# Designing a minibinder for a Methanosphaera HEPN domain-containing protein

Target, a HEPN domain-containing protein from unclassified Methanosphaera: MGLYLDKQEIKDYRIKAQRKLDSGKLLYENEYYSDSITQFFYAMLLTANALLLTKNYESNKQKGILDGFNQYFVLEEGFNLDIYKKFAGTQDLRQEVDYNARDYITKELAKNKMEECEKFIA

Starting binder: MTPAEYLDAYLNGTGINPKPASPEHRVTAAQRRILREKRARGEYDLLDEDADEDDIAFWAAVDD

Predicted starting complex, target first:
Amino acid sequence: MGLYLDKQEIKDYRIKAQRKLDSGKLLYENEYYSDSITQFFYAMLLTANALLLTKNYESNKQKGILDGFNQYFVLEEGFNLDIYKKFAGTQDLRQEVDYNARDYITKELAKNKMEECEKFIA
Amino acid sequence: MTPAEYLDAYLNGTGINPKPASPEHRVTAAQRRILREKRARGEYDLLDEDADEDDIAFWAAVDD
Repeated sequence: MGLYLDKQEIKDYRIKAQRKLDSGKLLYENEYYSDSITQFFYAMLLTANALLLTKNYESNKQKGILDGFNQYFVLEEGFNLDIYKKFAGTQDLRQEVDYNARDYITKELAKNKMEECEKFIA
Repeated sequence: MTPAEYLDAYLNGTGINPKPASPEHRVTAAQRRILREKRARGEYDLLDEDADEDDIAFWAAVDD
């Protein structure tokens, strides 16, 4: 009973993550590069949350999800550190975009983040 | 291992037996149920950056 419920919640987060990736791709195709990066970050965040549910970990903060992913999957399960750096780097980029009135995100940078997101959730 | 490979293995019941998080990072079954209910009602959204309190204070309010 409880295991089934946890697995369904994990499946639901994975579906939502895929929808965020799809949304980001649409924004990218329409040249909304900074907006696309936000969606790519959300896709990775939701996937990381699904991972943490397998370890009975919960956080109500995005930083808590990033820190938990690093501790429990990179350090404990031996996930590649580069995956964490790319995930954390995407959050940093999203915050930087939020601080600036001008959108200077290039197509190339957004495409790079799209590919990183695809690898993260696929 | 990638996140996707891990989650696929977990969901299929093959090769993955997760070690629980440290006790200080775990939530009770009751807290987890309450959080799921809040999310289902739209009272909490992980994608919302407006949360002002740390996890300790948040979980205390949910449990109390």

Every structure and outcome here is a computer prediction, with no laboratory measurement behind it.

## The first helix and the loops

Would you expect Tyr6Leu, Lys19Trp, Arg36Asn and Asp54Glu together to destabilise the complex?

Result: Yes, it is predicted to be far less stable, with no reliable binding arrangement. In the starting binder, Tyr6 on helix 1 rests against target Leu51, Thr54, Phe73, Glu77 and Phe79, and Arg36 on helix 2 forms a salt bridge with target Glu9. Lys19 hydrogen-bonds to target Lys55 through its backbone, while Asp54 only grazes the target. Losing the aromatic ring or the positive charge could be costly, but the four changes cannot be separated.

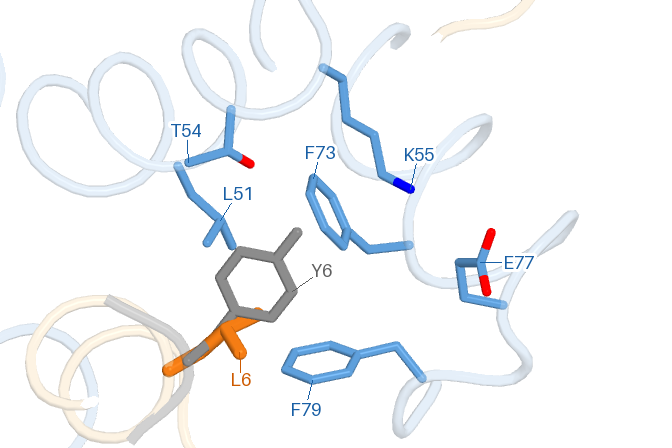
Tyr6Leu near target Leu51, Phe73 and Phe79, with the old side chain gray, the new one orange and target residues blue. The close-ups each come from a single predicted structure, whose polar contacts are dashed; the discussion ignores those that don't recur across predictions.

Would the binder bind better or worse after Arg26Gln?

Result: Neither; predicted binding is similar. This loop position goes from brushing target Asn56 to packing and hydrogen-bonding with it, as two amides can. Binder Arg32 loses its salt bridge with target Asp6, which may offset the gain.

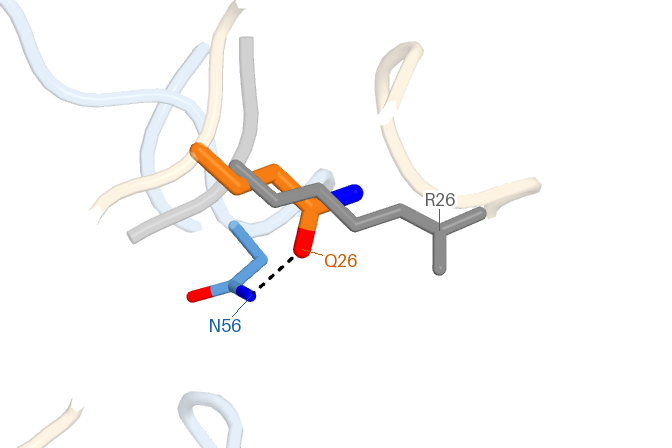
Arg26Gln beside target Asn56.

True or false: Trp59Arg would impair recognition of the target?

Result: False; predicted recognition holds steady. Trp59 on helix 3 lies against target Glu58, whereas arginine hardly reaches target Asn60. The binder shifts, gaining a salt bridge from its Asp54 to target Arg94 and losing one from its Arg39 to target Glu9. The ring appears dispensable at this stage.

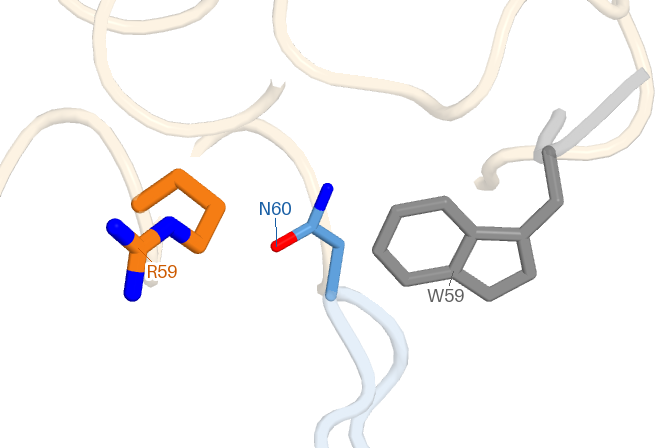
Trp59Arg near target Asn60, with the old binder laid onto the new pose.

Would Leu7Glu, Tyr10Trp, Pro18Lys and Glu49Gln be worth keeping as a set?

Result: No, predicted binding declines sharply and the binder finds no convincing placement. Originally, its Leu7 contacts target Arg14, Ala50 and Leu51, its Tyr10 contacts target Lys7, Ile10 and Thr54, and its Pro18 also touches that threonine. Binder Glu49 pairs with target Arg94. Putting charge and bulk into the largely nonpolar face of helix 1 is a plausible cause, though neither is isolated here.

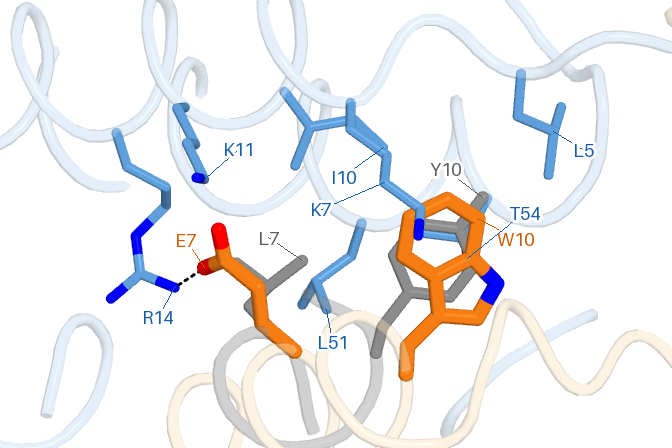
Tyr10Trp and Leu7Glu near target Lys7, Ile10, Arg14, Leu51 and Thr54.

With Pro3Leu, how would the binder fare against the best design so far?

Result: Likely on par. Pro3, early in helix 1, sits against target Leu51, Phe79 and Phe120. Leucine suits this hydrophobic pocket and also reaches target Phe69 and Ile83, while binder Met1 loses contact with target Phe79. Filling more of the pocket brings no clear advantage.

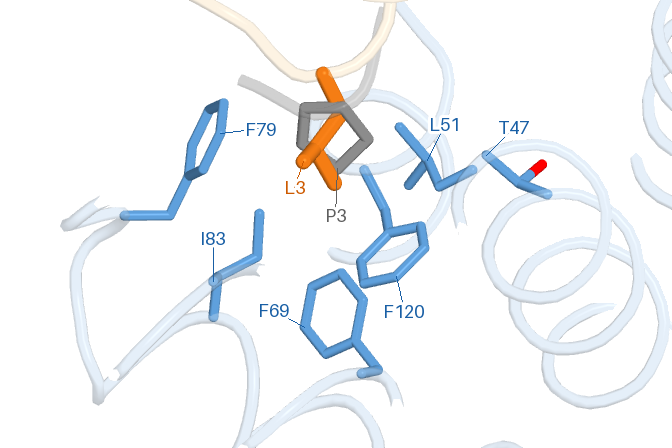
Pro3Leu among target Leu51, Phe69, Phe79, Ile83 and Phe120.

If Pro3Asp, Leu11Gln, Arg39Thr and Tyr44Leu were the only differences, would binding remain the same?

Result: No, it is predicted to fall steeply, leaving no dependable pose. Aspartate brings a charge to the pocket around binder position 3, and glutamine replaces a leucine lying against target Lys7, Ile10 and Lys11. The binder also gives up Arg39, which bridges to target Glu9 and Glu58, and the Tyr44 hydroxyl, which bonds to the backbone of target Ser59. Any of these could contribute.

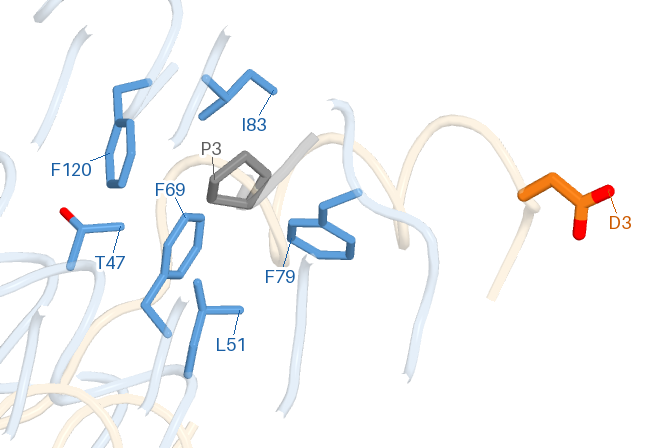
Pro3Asp near target Leu51, Phe79 and Phe120, with the variant laid onto the earlier design's pose.

## The loop before the third helix

Would you expect Glu49Met to destabilise the complex?

Result: No, stability likely stays the same. Neutral methionine cannot keep the salt bridge to target Arg94 and only skims target Asn60. That charge pair seems to contribute little, perhaps because water competes for it.

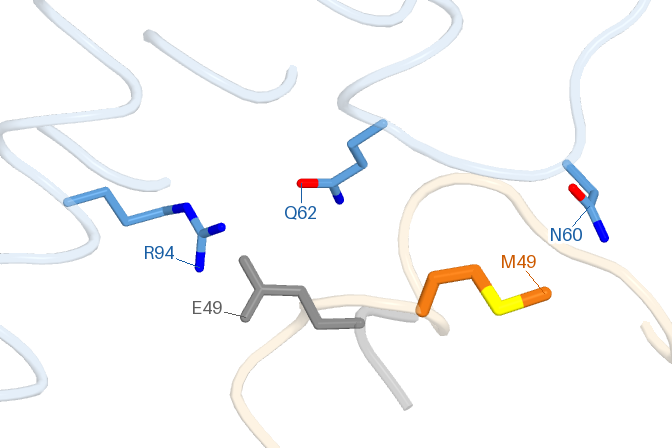
Glu49Met near target Asn60, Gln62 and Arg94.

Would the binder bind better or worse after Glu49Asp, Ala51Ser and Glu53Gln?

Result: Neither; it is expected to bind similarly. The shorter Asp49 switches its salt bridge from target Arg94 to Lys61 and makes a backbone hydrogen bond with target Gln62. Binder Gln53 packs and hydrogen-bonds with the same lysine, previously held by the backbone of Glu53, while Ser51 makes only glancing contact. This polar region apparently accepts several comparable arrangements.

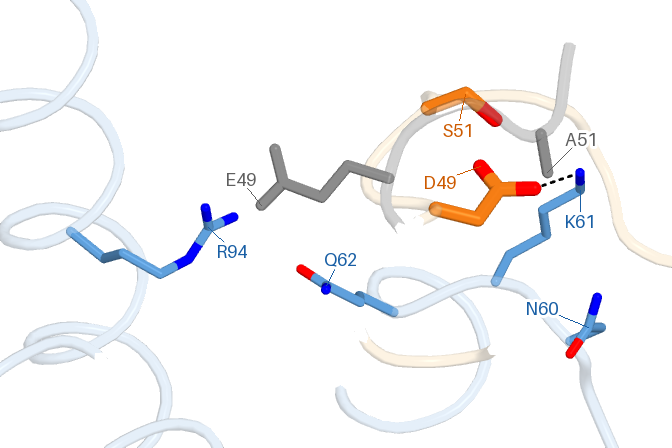
Glu49Asp and Ala51Ser near target Asn60, Lys61, Gln62 and Arg94.

## The first helix and the loop that follows it

True or false: Pro3Met, Leu7Glu, Pro18Ser and Glu53Tyr together would impair recognition?

Result: True, predicted recognition is impaired, and no trustworthy pose emerges. Methionine keeps binder position 3 hydrophobic, but glutamate charges a position facing target Ala50 and Leu51. Serine replaces the proline touching target Thr54, and tyrosine adds bulk near target Lys61. Leu7Glu has now appeared in two unfavorable sets, which makes it a suspect without proving it responsible.

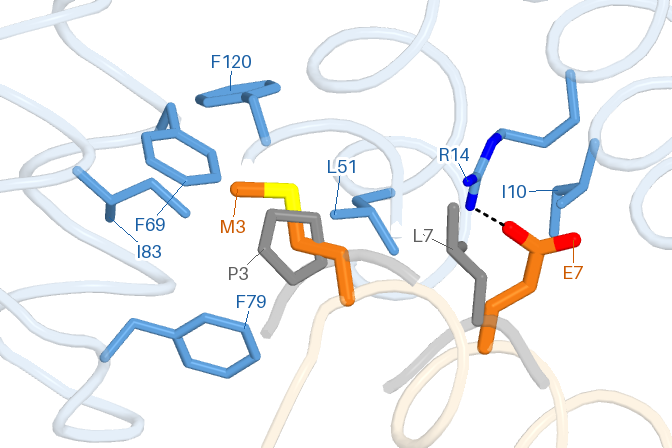
Pro3Met and Leu7Glu near target Ile10, Arg14, Leu51, Phe79 and Phe120.

Would Ser22Trp be worth keeping?

Result: Not especially; predicted binding barely changes. Ser22, in the binder's loop, hydrogen-bonds to target Tyr72 through both side chain and backbone. Tryptophan loses these bonds and only brushes target Gln71 and Glu76. The binder shifts, with its Arg32 replacing its Arg39 as a partner for target Glu9, so rearranged contacts may compensate.

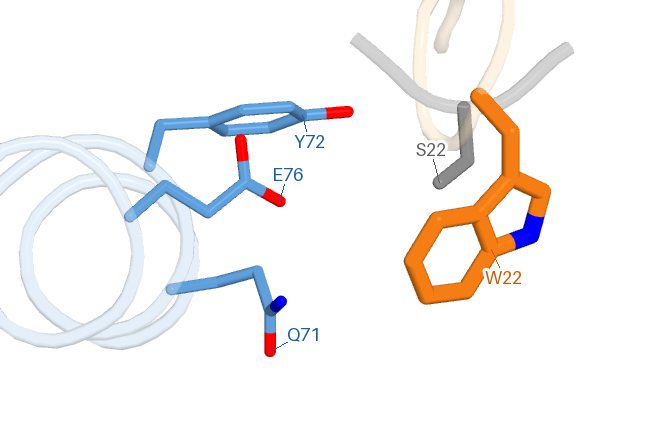
Ser22Trp near target Gln71, Tyr72 and Glu76.

With Asp8Glu, how would the binder fare against the best design so far?

Result: Likely about level. Both acids on helix 1 form a salt bridge with target Arg14, and the longer glutamate also packs against it. Either length seems adequate.

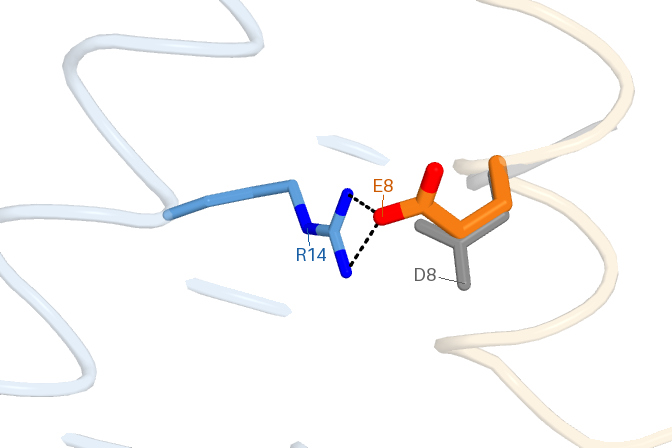
Asp8Glu beside target Arg14.

If Pro3Ile were the only difference, would binding remain the same?

Result: Yes, roughly, in the prediction. Like leucine, isoleucine extends the pocket contacts to target Phe69 and Ile83, while binder Met1 leaves target Phe79. Proline appears to fill this site well enough, and the starting binder is still the best design so far.

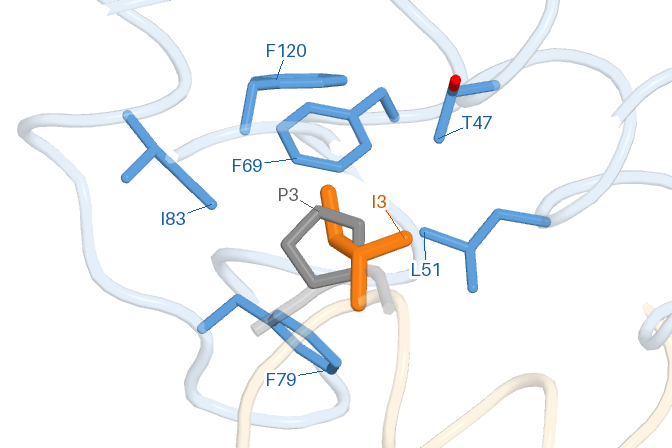
Pro3Ile among target Leu51, Phe69, Phe79, Ile83 and Phe120.

## The second helix

Would you expect Leu35Arg to destabilise the complex?

Result: No, the complex is predicted to be much more stable. Leu35 scarcely meets target Glu58, whereas arginine forms a salt bridge with it and packs against target Asn60. A long, positive side chain plausibly suits this acidic spot.

The binder also shifts. Its Arg36 gains a bridge to target Glu58 and its Leu47 engages target Asn60, while its Arg39 releases target Glu9 and its Leu46 leaves target Asn49 and Ile65. The benefit may therefore involve more than one new charge pair. Leu35Arg is carried forward.

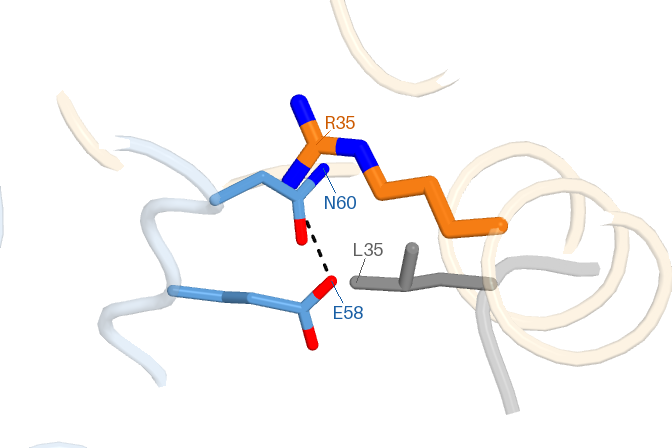
Leu35Arg beside target Glu58 and Asn60.

## Contacts across the helices and loops

Would this binder, now carrying Arg35, bind better or worse after Tyr6Trp, Leu11Ile, Ile34Leu and Ala61Ser?

Result: Better, according to the prediction. Trp6 keeps tyrosine's contacts with target Leu51, Phe73, Glu77 and Phe79, still hydrogen-bonds to target Thr54, and now reaches target Lys55. On helix 3, Ser61 adds a side-chain hydrogen bond to target Lys20, alongside the backbone bond alanine already made.

Binder Ile11 trades packing against target Lys7 for a backbone bond to it, and position 34 has no lasting target contact either way. The larger ring and new hydroxyl are reasonable explanations, but neither is tested alone. All four changes enter the best design so far.

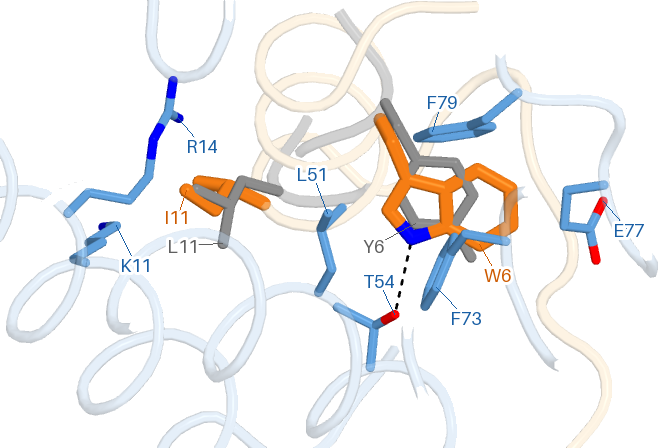
Tyr6Trp and Leu11Ile near target Lys11, Leu51, Thr54, Phe73 and Phe79.

True or false: Ile11Leu, Ser22Pro and Ala51Leu together would impair recognition?

Result: False; predicted recognition improves greatly. Restoring Leu11 recovers packing against target Lys7 while keeping the backbone bond. Pro22 rests on target Tyr72 in place of serine's hydrogen bonds, and may stiffen its loop. Binder Leu51 packs against target Asn60, where alanine merely grazed target Lys61. Binder Arg26 and Val27 also gain contacts with target Asn56. The credit belongs to the set, and all three changes are carried forward.

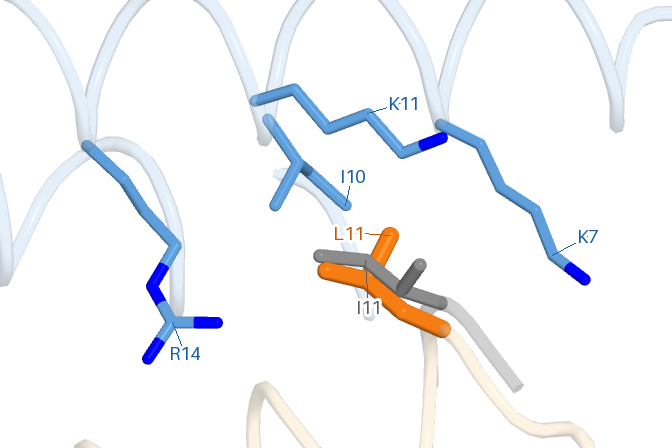
Ile11Leu beside target Lys7, Ile10, Lys11 and Arg14.

Would Asp8Trp, Arg32Lys, Trp59Asn and Ser61Glu be worth keeping as a set?

Result: No, predicted binding declines heavily and the pose shifts. Trp8 cannot keep the salt bridge to target Arg14. Lys32 still pairs with target Asp6 and gains a bond to Asn56, but loses arginine's bridge to Glu9 and its packing on Leu53 and Glu58.

By this stage, binder Trp59 lies against target Tyr13 and Asn60, and binder Ser61 against target Lys20 and Tyr42. Neither replacement holds a steady contact. The losses span all three helices, so no single change can be blamed.

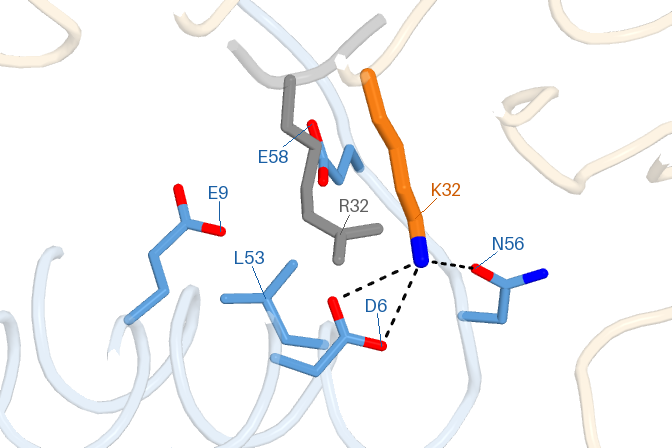
Arg32Lys near target Asp6, Glu9, Leu53, Asn56 and Glu58.

With Leu7Glu alone, how would the binder fare against the best design so far?

Result: Likely worse. Glutamate gains a salt bridge with target Arg14 and touches target Ile10, but loses leucine's packing against target Ala50 and Leu51. The charge pair apparently cannot repay that hydrophobic loss, which is consistent with both earlier variants containing this change. Leu7 stays.

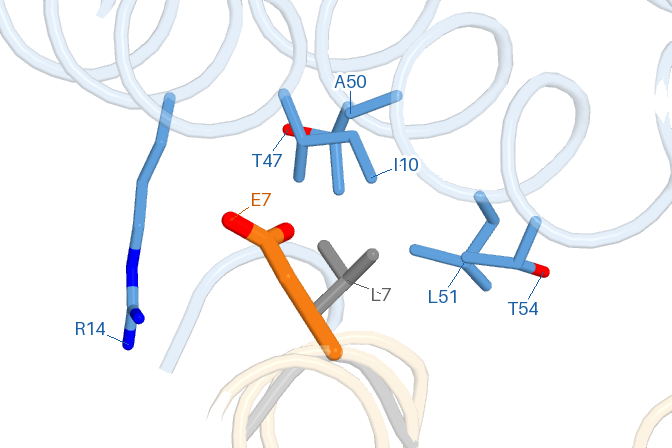
Leu7Glu near target Ile10, Arg14, Ala50 and Leu51.

## What this target wants from a binder

The best design overall carries Tyr6Trp, Ser22Pro, Ile34Leu, Leu35Arg, Ala51Leu and Ala61Ser. It has a confidently modelled interface and is predicted to bind far better than the starting binder.

Final binder: MTPAEWLDAYLNGTGINPKPAPPEHRVTAAQRRLRREKRARGEYDLLDEDLDEDDIAFWASVDD

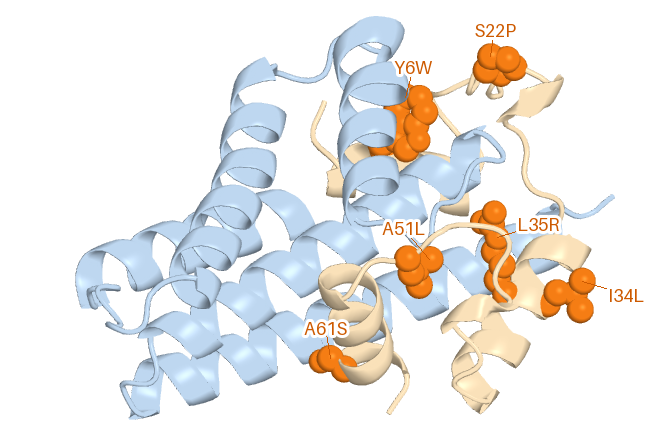
The final complex, with the target pale blue, the binder pale orange and side chains that differ from the start as orange spheres.

On helix 1, the predictions favor a hydrophobic face against the target patch around Leu51 and Phe79: proline, leucine or isoleucine at binder position 3, an aromatic ring at 6 and leucine at 7. Binder Tyr10 and Leu11 extend this face to target Ile10, and either acid at position 8 pairs with target Arg14.

On helix 2, they favor positive charge facing target Asp6, Glu9 and Glu58. Arg35 is the only change shown to improve the prediction by itself, and Arg32 and Arg36 make neighboring salt bridges.

In the loops, binder Pro22 against target Tyr72 and binder Leu51 against target Asn60 are favored as part of a set. On helix 3, Phe58 covers target Tyr42, Leu45 and Leu46, Trp59 meets target Tyr13, and a small polar Ser61 bonds to target Lys20, though their individual worth in the final pose is untested.

The predictions argue against glutamate at binder position 7 and, less specifically, against disrupting several established contacts at once. Extra contacts alone, as seen at positions 3, 8 and 26, do not guarantee better predicted binding.